Binder variants against the Marinilabilia hemerythrin HHE cation binding domain-containing protein

The target was the hemerythrin HHE cation binding domain-containing protein from Marinilabilia.

Target sequence, possibly a single domain: MFQKDYILRMIEEIGRFLTVLSGLKKKKEHKKAYEEFLEFISTHLKIEEDELSTENLTLLEKKLESGLSDYPDELAQLLMDGGELSSEAGKRDVTEVLYLLSWNSYRKAEEESGAYRFNRMVEMNSLKERLALMGINV

Starting minibinder: QERFTEAELRRLAERLAKTSREVRDELLSGFIEHDPDGFQQFFDIAKEDPEKNRPVLESLERVRARYERRRGQ

Predicted starting complex, target first:
Amino acid sequence: MFQKDYILRMIEEIGRFLTVLSGLKKKKEHKKAYEEFLEFISTHLKIEEDELSTENLTLLEKKLESGLSDYPDELAQLLMDGGELSSEAGKRDVTEVLYLLSWNSYRKAEEESGAYRFNRMVEMNSLKERLALMGINV
Amino acid sequence: QERFTEAELRRLAERLAKTSREVRDELLSGFIEHDPDGFQQFFDIAKEDPEKNRPVLESLERVRARYERRRGQ
Repeated sequence: MFQKDYILRMIEEIGRFLTVLSGLKKKKEHKKAYEEFLEFISTHLKIEEDELSTENLTLLEKKLESGLSDYPDELAQLLMDGGELSSEAGKRDVTEVLYLLSWNSYRKAEEESGAYRFNRMVEMNSLKERLALMGINV
Repeated sequence: QERFTEAELRRLAERLAKTSREVRDELLSGFIEHDPDGFQQFFDIAKEDPEKNRPVLESLERVRARYERRRGQ
């Protein structure tokens, strides 16, 4: 039995939520999945949809500083999934900032880990391609 | 590192199917070099849906063949 603390709790919450999103996507309930994502980040990260724009990157990074420091791989996965859902909803500005924040979180994880992780390499390549299609080269 | 879940591997197969052949081959080449057992696990998962995963399976075969040739030297 592991001793729980804030970081482990957040990792477990994100993992559980990603499973919920995966289930909704399999059922093709993409609108509901996006609404659940927005509720999750409002509840746990104190981020509202109207704050999700590149003009607010500094504010958003400050709100995400715990995740960027302590659980960057999990944060990056959550933000990438949110970006996908927002794209399906036609929310280009939201998609752009979520992909940028996801990229930054994966970069942080890469810098701190030093260990090879195939899944991170694949996801970062996918993000780079998606951002390039939006005119952003990282 | 810990082994991947089947769900993670299926997610990665979907990602790689959308990637260019050249980048996919490069990523998979790194994979087999660092984690040949994980690479085989991924190959087995990709085989479960060969129609969906055709471009990924072609890259897996190519990368494995190249890796085995280098080890045979």

All structures and binding outcomes here were computed from models, not measured.

1. The p.Phe31Tyr mutant's predicted engagement with the target faded relative to the starting design, which remained the baseline. Phe31, in the binder's second helix, had rested against target Phe118 and hydrogen bonded through its backbone to target Tyr116. With tyrosine, the binder could not be placed reliably. Tyrosine adds only a hydroxyl, so the site may have lacked room or a polar partner for it.

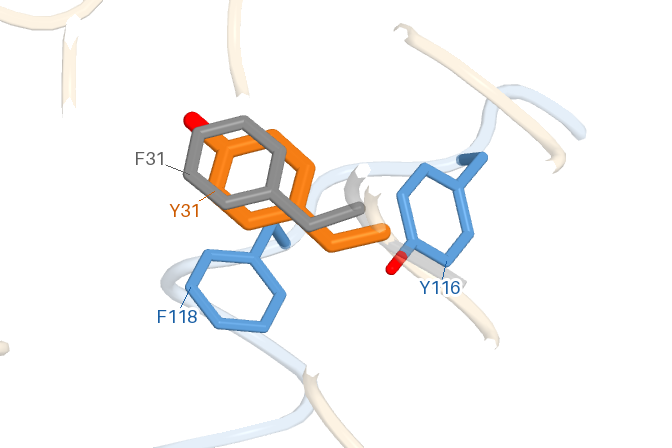
The p.Phe31Tyr mutation beside target Tyr116 and Phe118, with the old side chain gray, the new one orange and target residues blue. Throughout, dashed lines are the polar contacts of just the one model drawn; the discussion ignores those that don't recur across predictions.

2. When p.Gln1Glu, p.Val23Ala and p.Phe43Leu were introduced, the computed verdict for binding was improvement. Binder positions 1 and 43 made no lasting target contact before or after. In helix 2, Val23 had grazed target Asn125, and alanine grazed both Asn125 and Glu129. Such faint contacts did not explain the gain. All three mutations entered the new baseline.

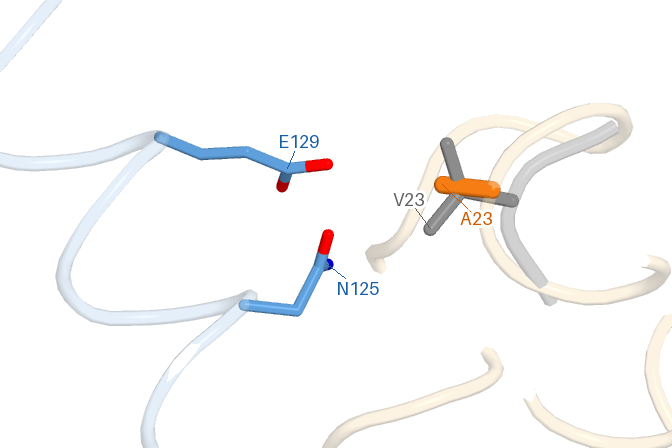
The p.Val23Ala mutation with target Asn125 and Glu129.

3. In the model, p.Arg15Ala with p.Phe31Ile appeared to leave the binder far worse at binding. Arg15, in helix 1, had formed salt bridges with target Glu84 and Glu123 and leaned on Val122 and Glu123. Alanine offers neither charge nor reach, while isoleucine removed the ring that met target Phe118. No dependable complex emerged, either mutation could have been responsible, and neither was kept.

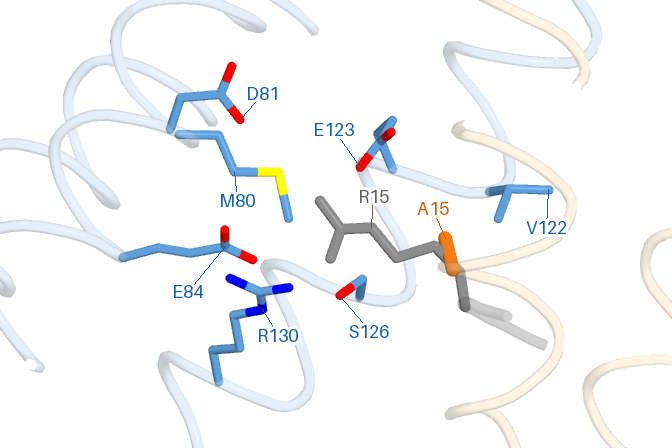
The p.Arg15Ala mutation among target residues including Glu84, Val122 and Glu123.

4. The p.Phe31Pro mutant's predicted engagement fell sharply, and the baseline stood. Its position on the target was uncertain. Proline lacks an amide hydrogen and tends to bend helices, so it may have both lost the ring contact with target Phe118 and distorted the backbone that bonded to target Tyr116.

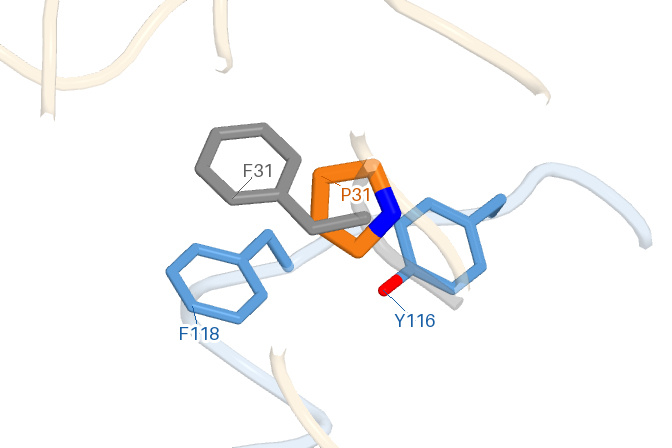
The p.Phe31Pro mutant laid onto the baseline's pose, with target Tyr116 and Phe118.

5. With p.Arg15Met alone, the computed verdict was severe impairment, and the mutation was dropped. The model settled on no trustworthy arrangement. Methionine is long and flexible but uncharged, which suggested that the salt bridges to target Glu84 and Glu123 mattered more than any repulsion between binder Arg15 and nearby target Arg130.

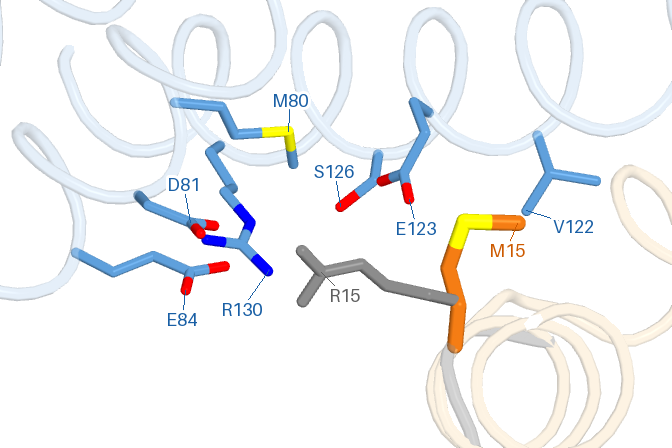
The p.Arg15Met mutant laid onto the baseline's pose, near target Glu84, Glu123 and Arg130.

6. Together, p.Arg3Trp, p.Gly30Phe and p.Phe31Leu left the binder worse at binding in the model. Loop position 3 still had no steady partner. In helix 2, Phe30 lay against target Tyr116 and Met121, where glycine had only brushed Tyr116. Leu31 still met target Phe118 but lost the backbone hydrogen bond, and binder His34 came off target Tyr116. Binder Arg11 and Leu27 gained contacts with target Gln77 and Phe118, respectively, but the additions apparently did not offset the losses. The baseline was unchanged.

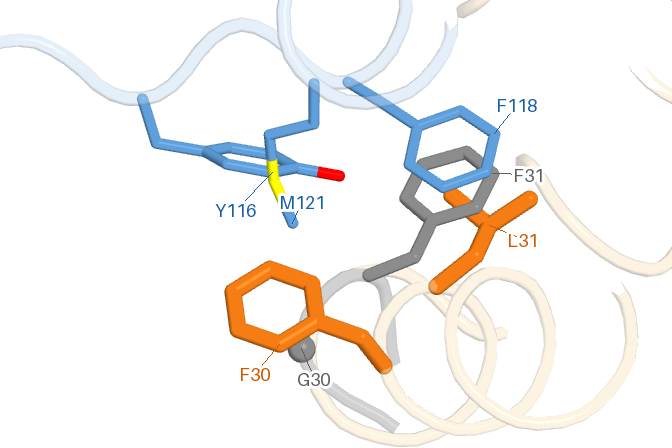
The p.Phe31Leu and p.Gly30Phe mutations with target Tyr116, Phe118 and Met121.

7. For the mutant carrying p.Arg11His, p.Arg15Asn and p.Leu16Phe, predicted engagement dropped steeply. In the baseline's first helix, Arg11 had paired with target Asp81 and Glu123, Arg15 with Glu84 and Glu123, and Leu16 had nestled against Phe118 and Val122. Shorter, largely neutral residues probably could not replace the arginines, and phenylalanine may have crowded its site. Without a reliable placement these effects remained guesses, and the set was discarded.

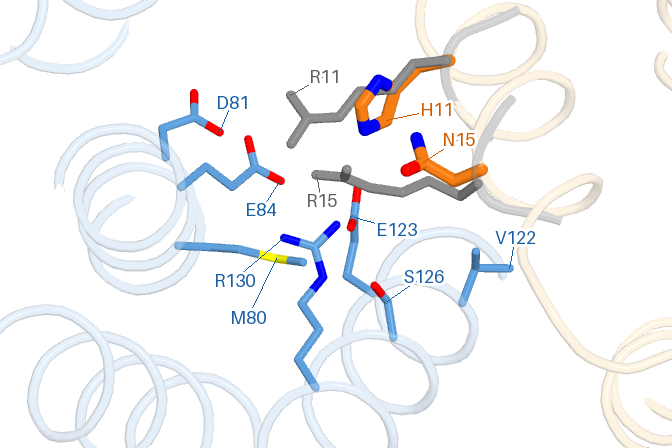
The p.Arg15Asn and p.Arg11His mutations laid onto the baseline's pose, near target Asp81, Glu84 and Glu123.

8. When p.Asp25Glu and p.Gly30Gln were introduced in helix 2, the computed verdict was impairment, so neither was retained. Position 25 held no steady contact with either acid. Gln30 skimmed target Met121 as well as Tyr116, while binder Leu16 lost its contact with target Phe118. That loss of nonpolar packing may have contributed.

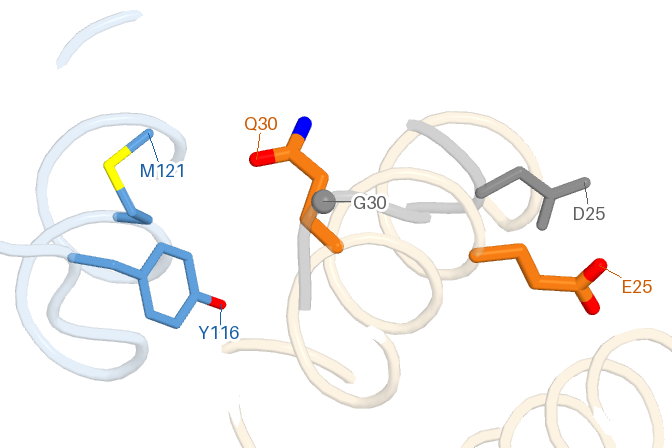
The p.Gly30Gln and p.Asp25Glu mutations with target Tyr116 and Met121.

9. In the model, p.Gly30Leu, p.His34Trp and p.Phe42Met appeared to make binding much worse. Binder His34 had rested on target Tyr116, with Gly30 just reaching it, and Phe42 in helix 3 had met target Phe118. Larger residues may have crowded Tyr116, or the loss of the Phe42 ring may have hurt, but the mutant complex was too uncertain to tell. The baseline stayed.

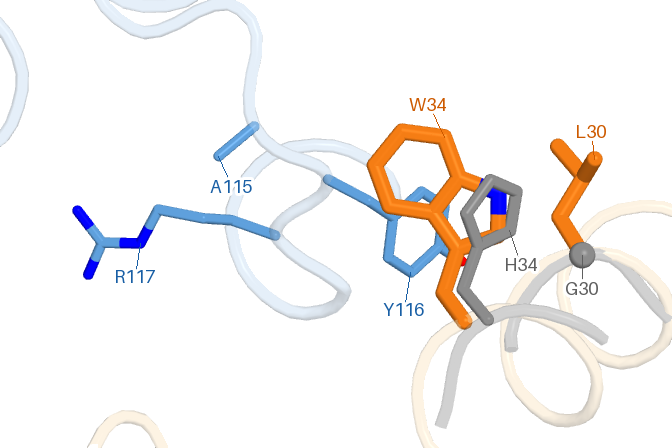
The p.His34Trp and p.Gly30Leu mutations laid onto the baseline's pose, with target Ala115, Tyr116 and Arg117.

10. The p.Phe31Met mutant's predicted engagement faded greatly, and Phe31 was kept. No convincing placement was found, although methionine is nonpolar and comfortable in helices. Among the single mutations here, tyrosine had cost less than proline or methionine, suggesting that a flat aromatic ring suited target Phe118 better than hydrophobicity alone.

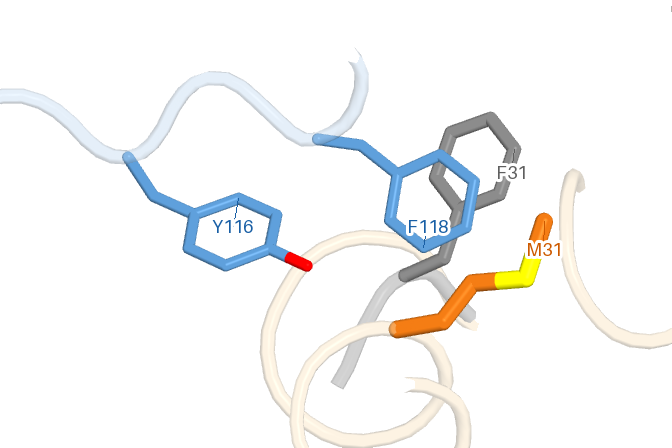
The p.Phe31Met mutation with target Tyr116 and Phe118.

11. With p.Arg3Asp and p.Leu27Met, the computed verdict was impairment. In helix 2, Met27 preserved leucine's packing against target Met121 and Asn125 and added Val122, while position 3 reversed its charge without finding a partner. These contacts did not account for the decline, and both mutations were left behind.

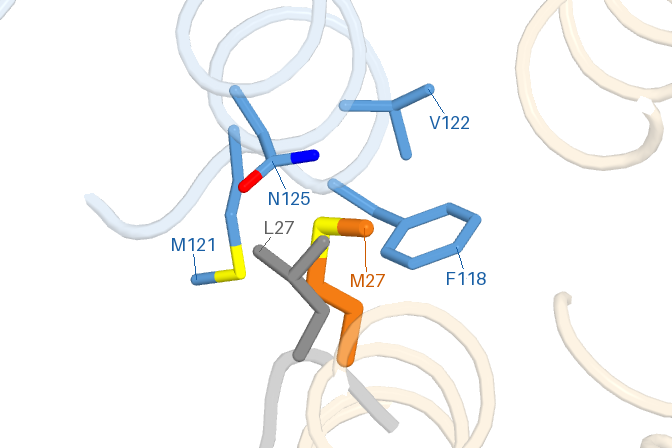
The p.Leu27Met mutation with target Phe118, Met121, Val122 and Asn125.

12. The pair p.Glu8Gln and p.Ala23Val left the binder better at binding in the model. Position 8, in helix 1, had no stable contact in either form, and the restored Val23 only grazed target Asn125, where alanine had also reached Glu129. Elsewhere, binder Thr19 gained hydrogen bonds to target Asn125 and Glu129, so the benefit may have been indirect. Neither mutation could be credited alone, and this mutant became the baseline.

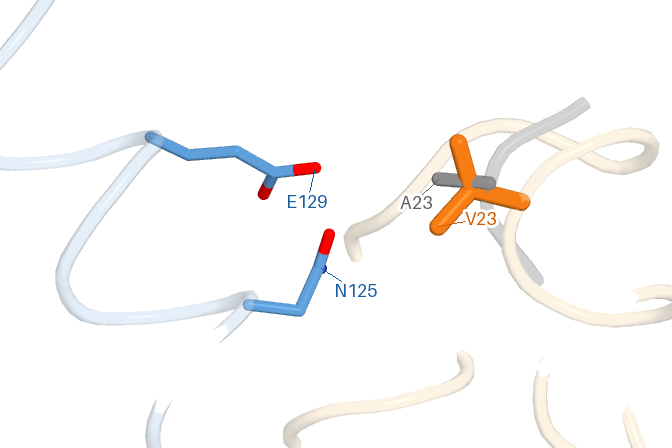
The p.Ala23Val mutation with target Asn125 and Glu129.

13. The p.Arg10Glu mutant's predicted engagement intensified. Arg10, in helix 1, had lacked a steady partner, whereas glutamate came just within reach of target Lys26. Opposite charges attract even without close packing, so replacing a positive side chain with a negative one near this lysine plausibly helped. The mutation joined the baseline.

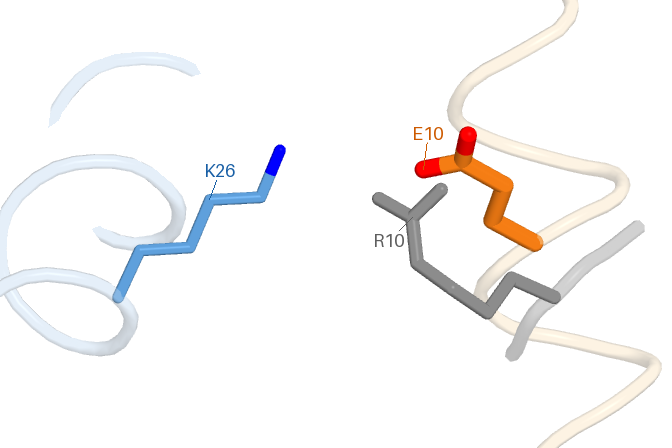
The p.Arg10Glu mutation with target Lys26.

14. When p.Phe4Ile, p.Arg11Lys and p.Arg15Met were introduced, the computed verdict was heavy impairment. Loop residue Phe4 had lain against target Phe118, and isoleucine lost that contact. Lys11 kept the salt bridge to target Asp81 but not to Glu123, and remained near the like charge of target Lys25. Met15 packed against target Val122 and Glu123 but could form no salt bridges. The result agreed with mutant 5, though each mutation's share was unknown. None was carried forward.

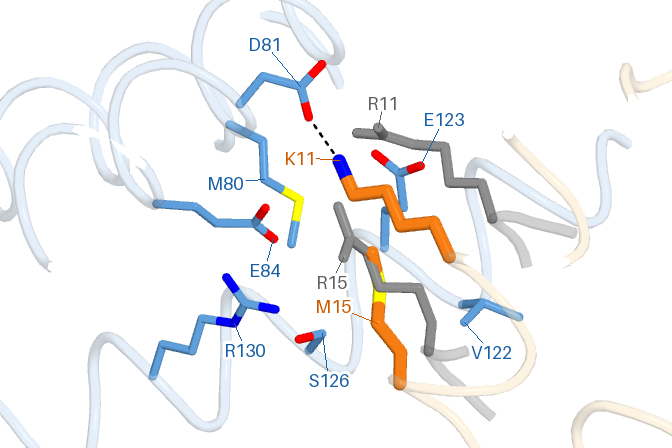
The p.Arg15Met and p.Arg11Lys mutations among target residues including Asp81, Glu84, Val122 and Glu123.

15. In the model, p.Val23Ala, p.Gly30Gln and p.Asp35His appeared to leave binding worse. Ala23 kept a light touch on target Asn125 but not Glu129. Gln30 and loop residue His35 both settled against target Tyr116, where their predecessors had made little or no contact. The contacts gave no clear cause, although every mutant that replaced Gly30 had fared worse, always alongside other mutations. The baseline held.

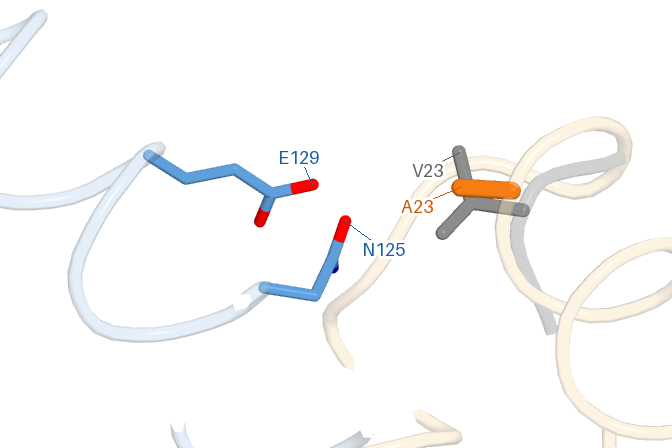
The p.Val23Ala mutation beside target Asn125 and Glu129.

16. For the mutant carrying p.Leu9Phe, p.Lys18Arg and p.Ile45Leu, predicted engagement strengthened, and all three were adopted. Positions 9 in helix 1 and 45 in helix 3 made no persistent target contact before or after. Lys18 had made none either, and Arg18 sat near target Arg130, normally an unfavorable pairing. Binder Arg15 gained packing against target Glu123, so a subtle adjustment of the helices may have helped, but the cause was unresolved.

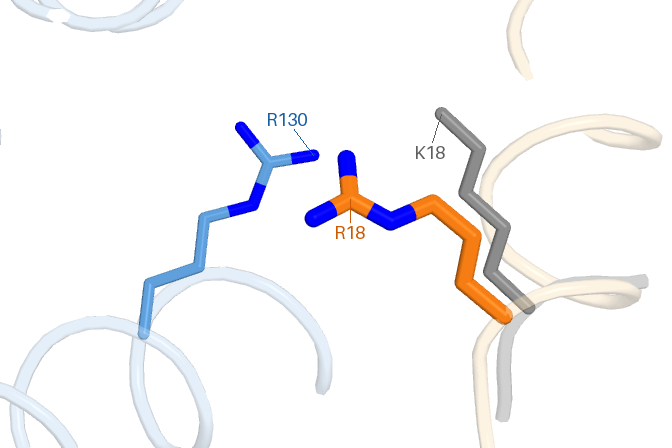
The p.Lys18Arg mutation with target Arg130.

Mutant 16 was the best design overall and was predicted to bind far better than the start, with a confidently modeled interface. It carried p.Gln1Glu, p.Glu8Gln, p.Leu9Phe, p.Arg10Glu, p.Lys18Arg, p.Phe43Leu and p.Ile45Leu, while position 23 had returned to valine.

Final sequence: EERFTEAQFERLAERLARTSREVRDELLSGFIEHDPDGFQQFLDLAKEDPEKNRPVLESLERVRARYERRRGQ

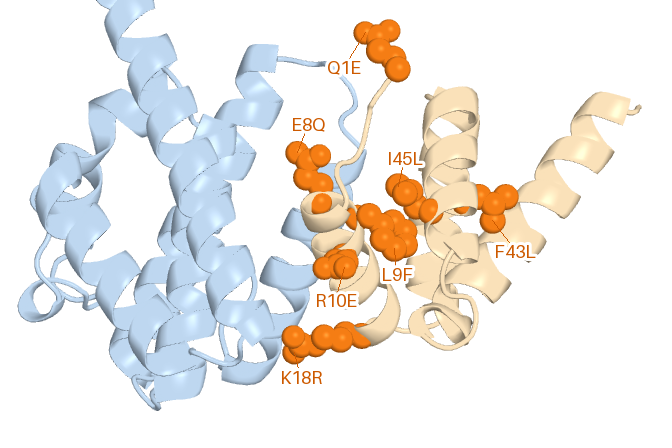
The whole final complex, with the target pale blue, the binder pale orange and side chains that differ from the start as orange spheres.

The predictions favored a binder that matched both the charged and the nonpolar parts of this target's surface. On helix 1, that meant arginines at positions 11 and 15, long and positive enough to bridge target Asp81, Glu84 and Glu123, with the clearest evidence for Arg15. Acidic residues suited binder positions 6 and 10, which both formed salt bridges with target Lys26 in the final model. Binder Thr19 added a hydrogen bond to target Glu129.

For the nonpolar part, the favored design surrounded target Phe118 with binder Phe4, Leu16, Leu28, Phe31 and Phe42. Binder Leu12 and Leu27 covered target Val122 and Met121, respectively, while binder His34 and the backbone of Phe31 held target Tyr116. The predictions argued most directly against removing the charge at binder position 15 or replacing phenylalanine at 31 and, less certainly, against adding bulk at positions 30, 34 and 35 around target Tyr116. They favored leaving the central contact residues intact and making changes around or away from them.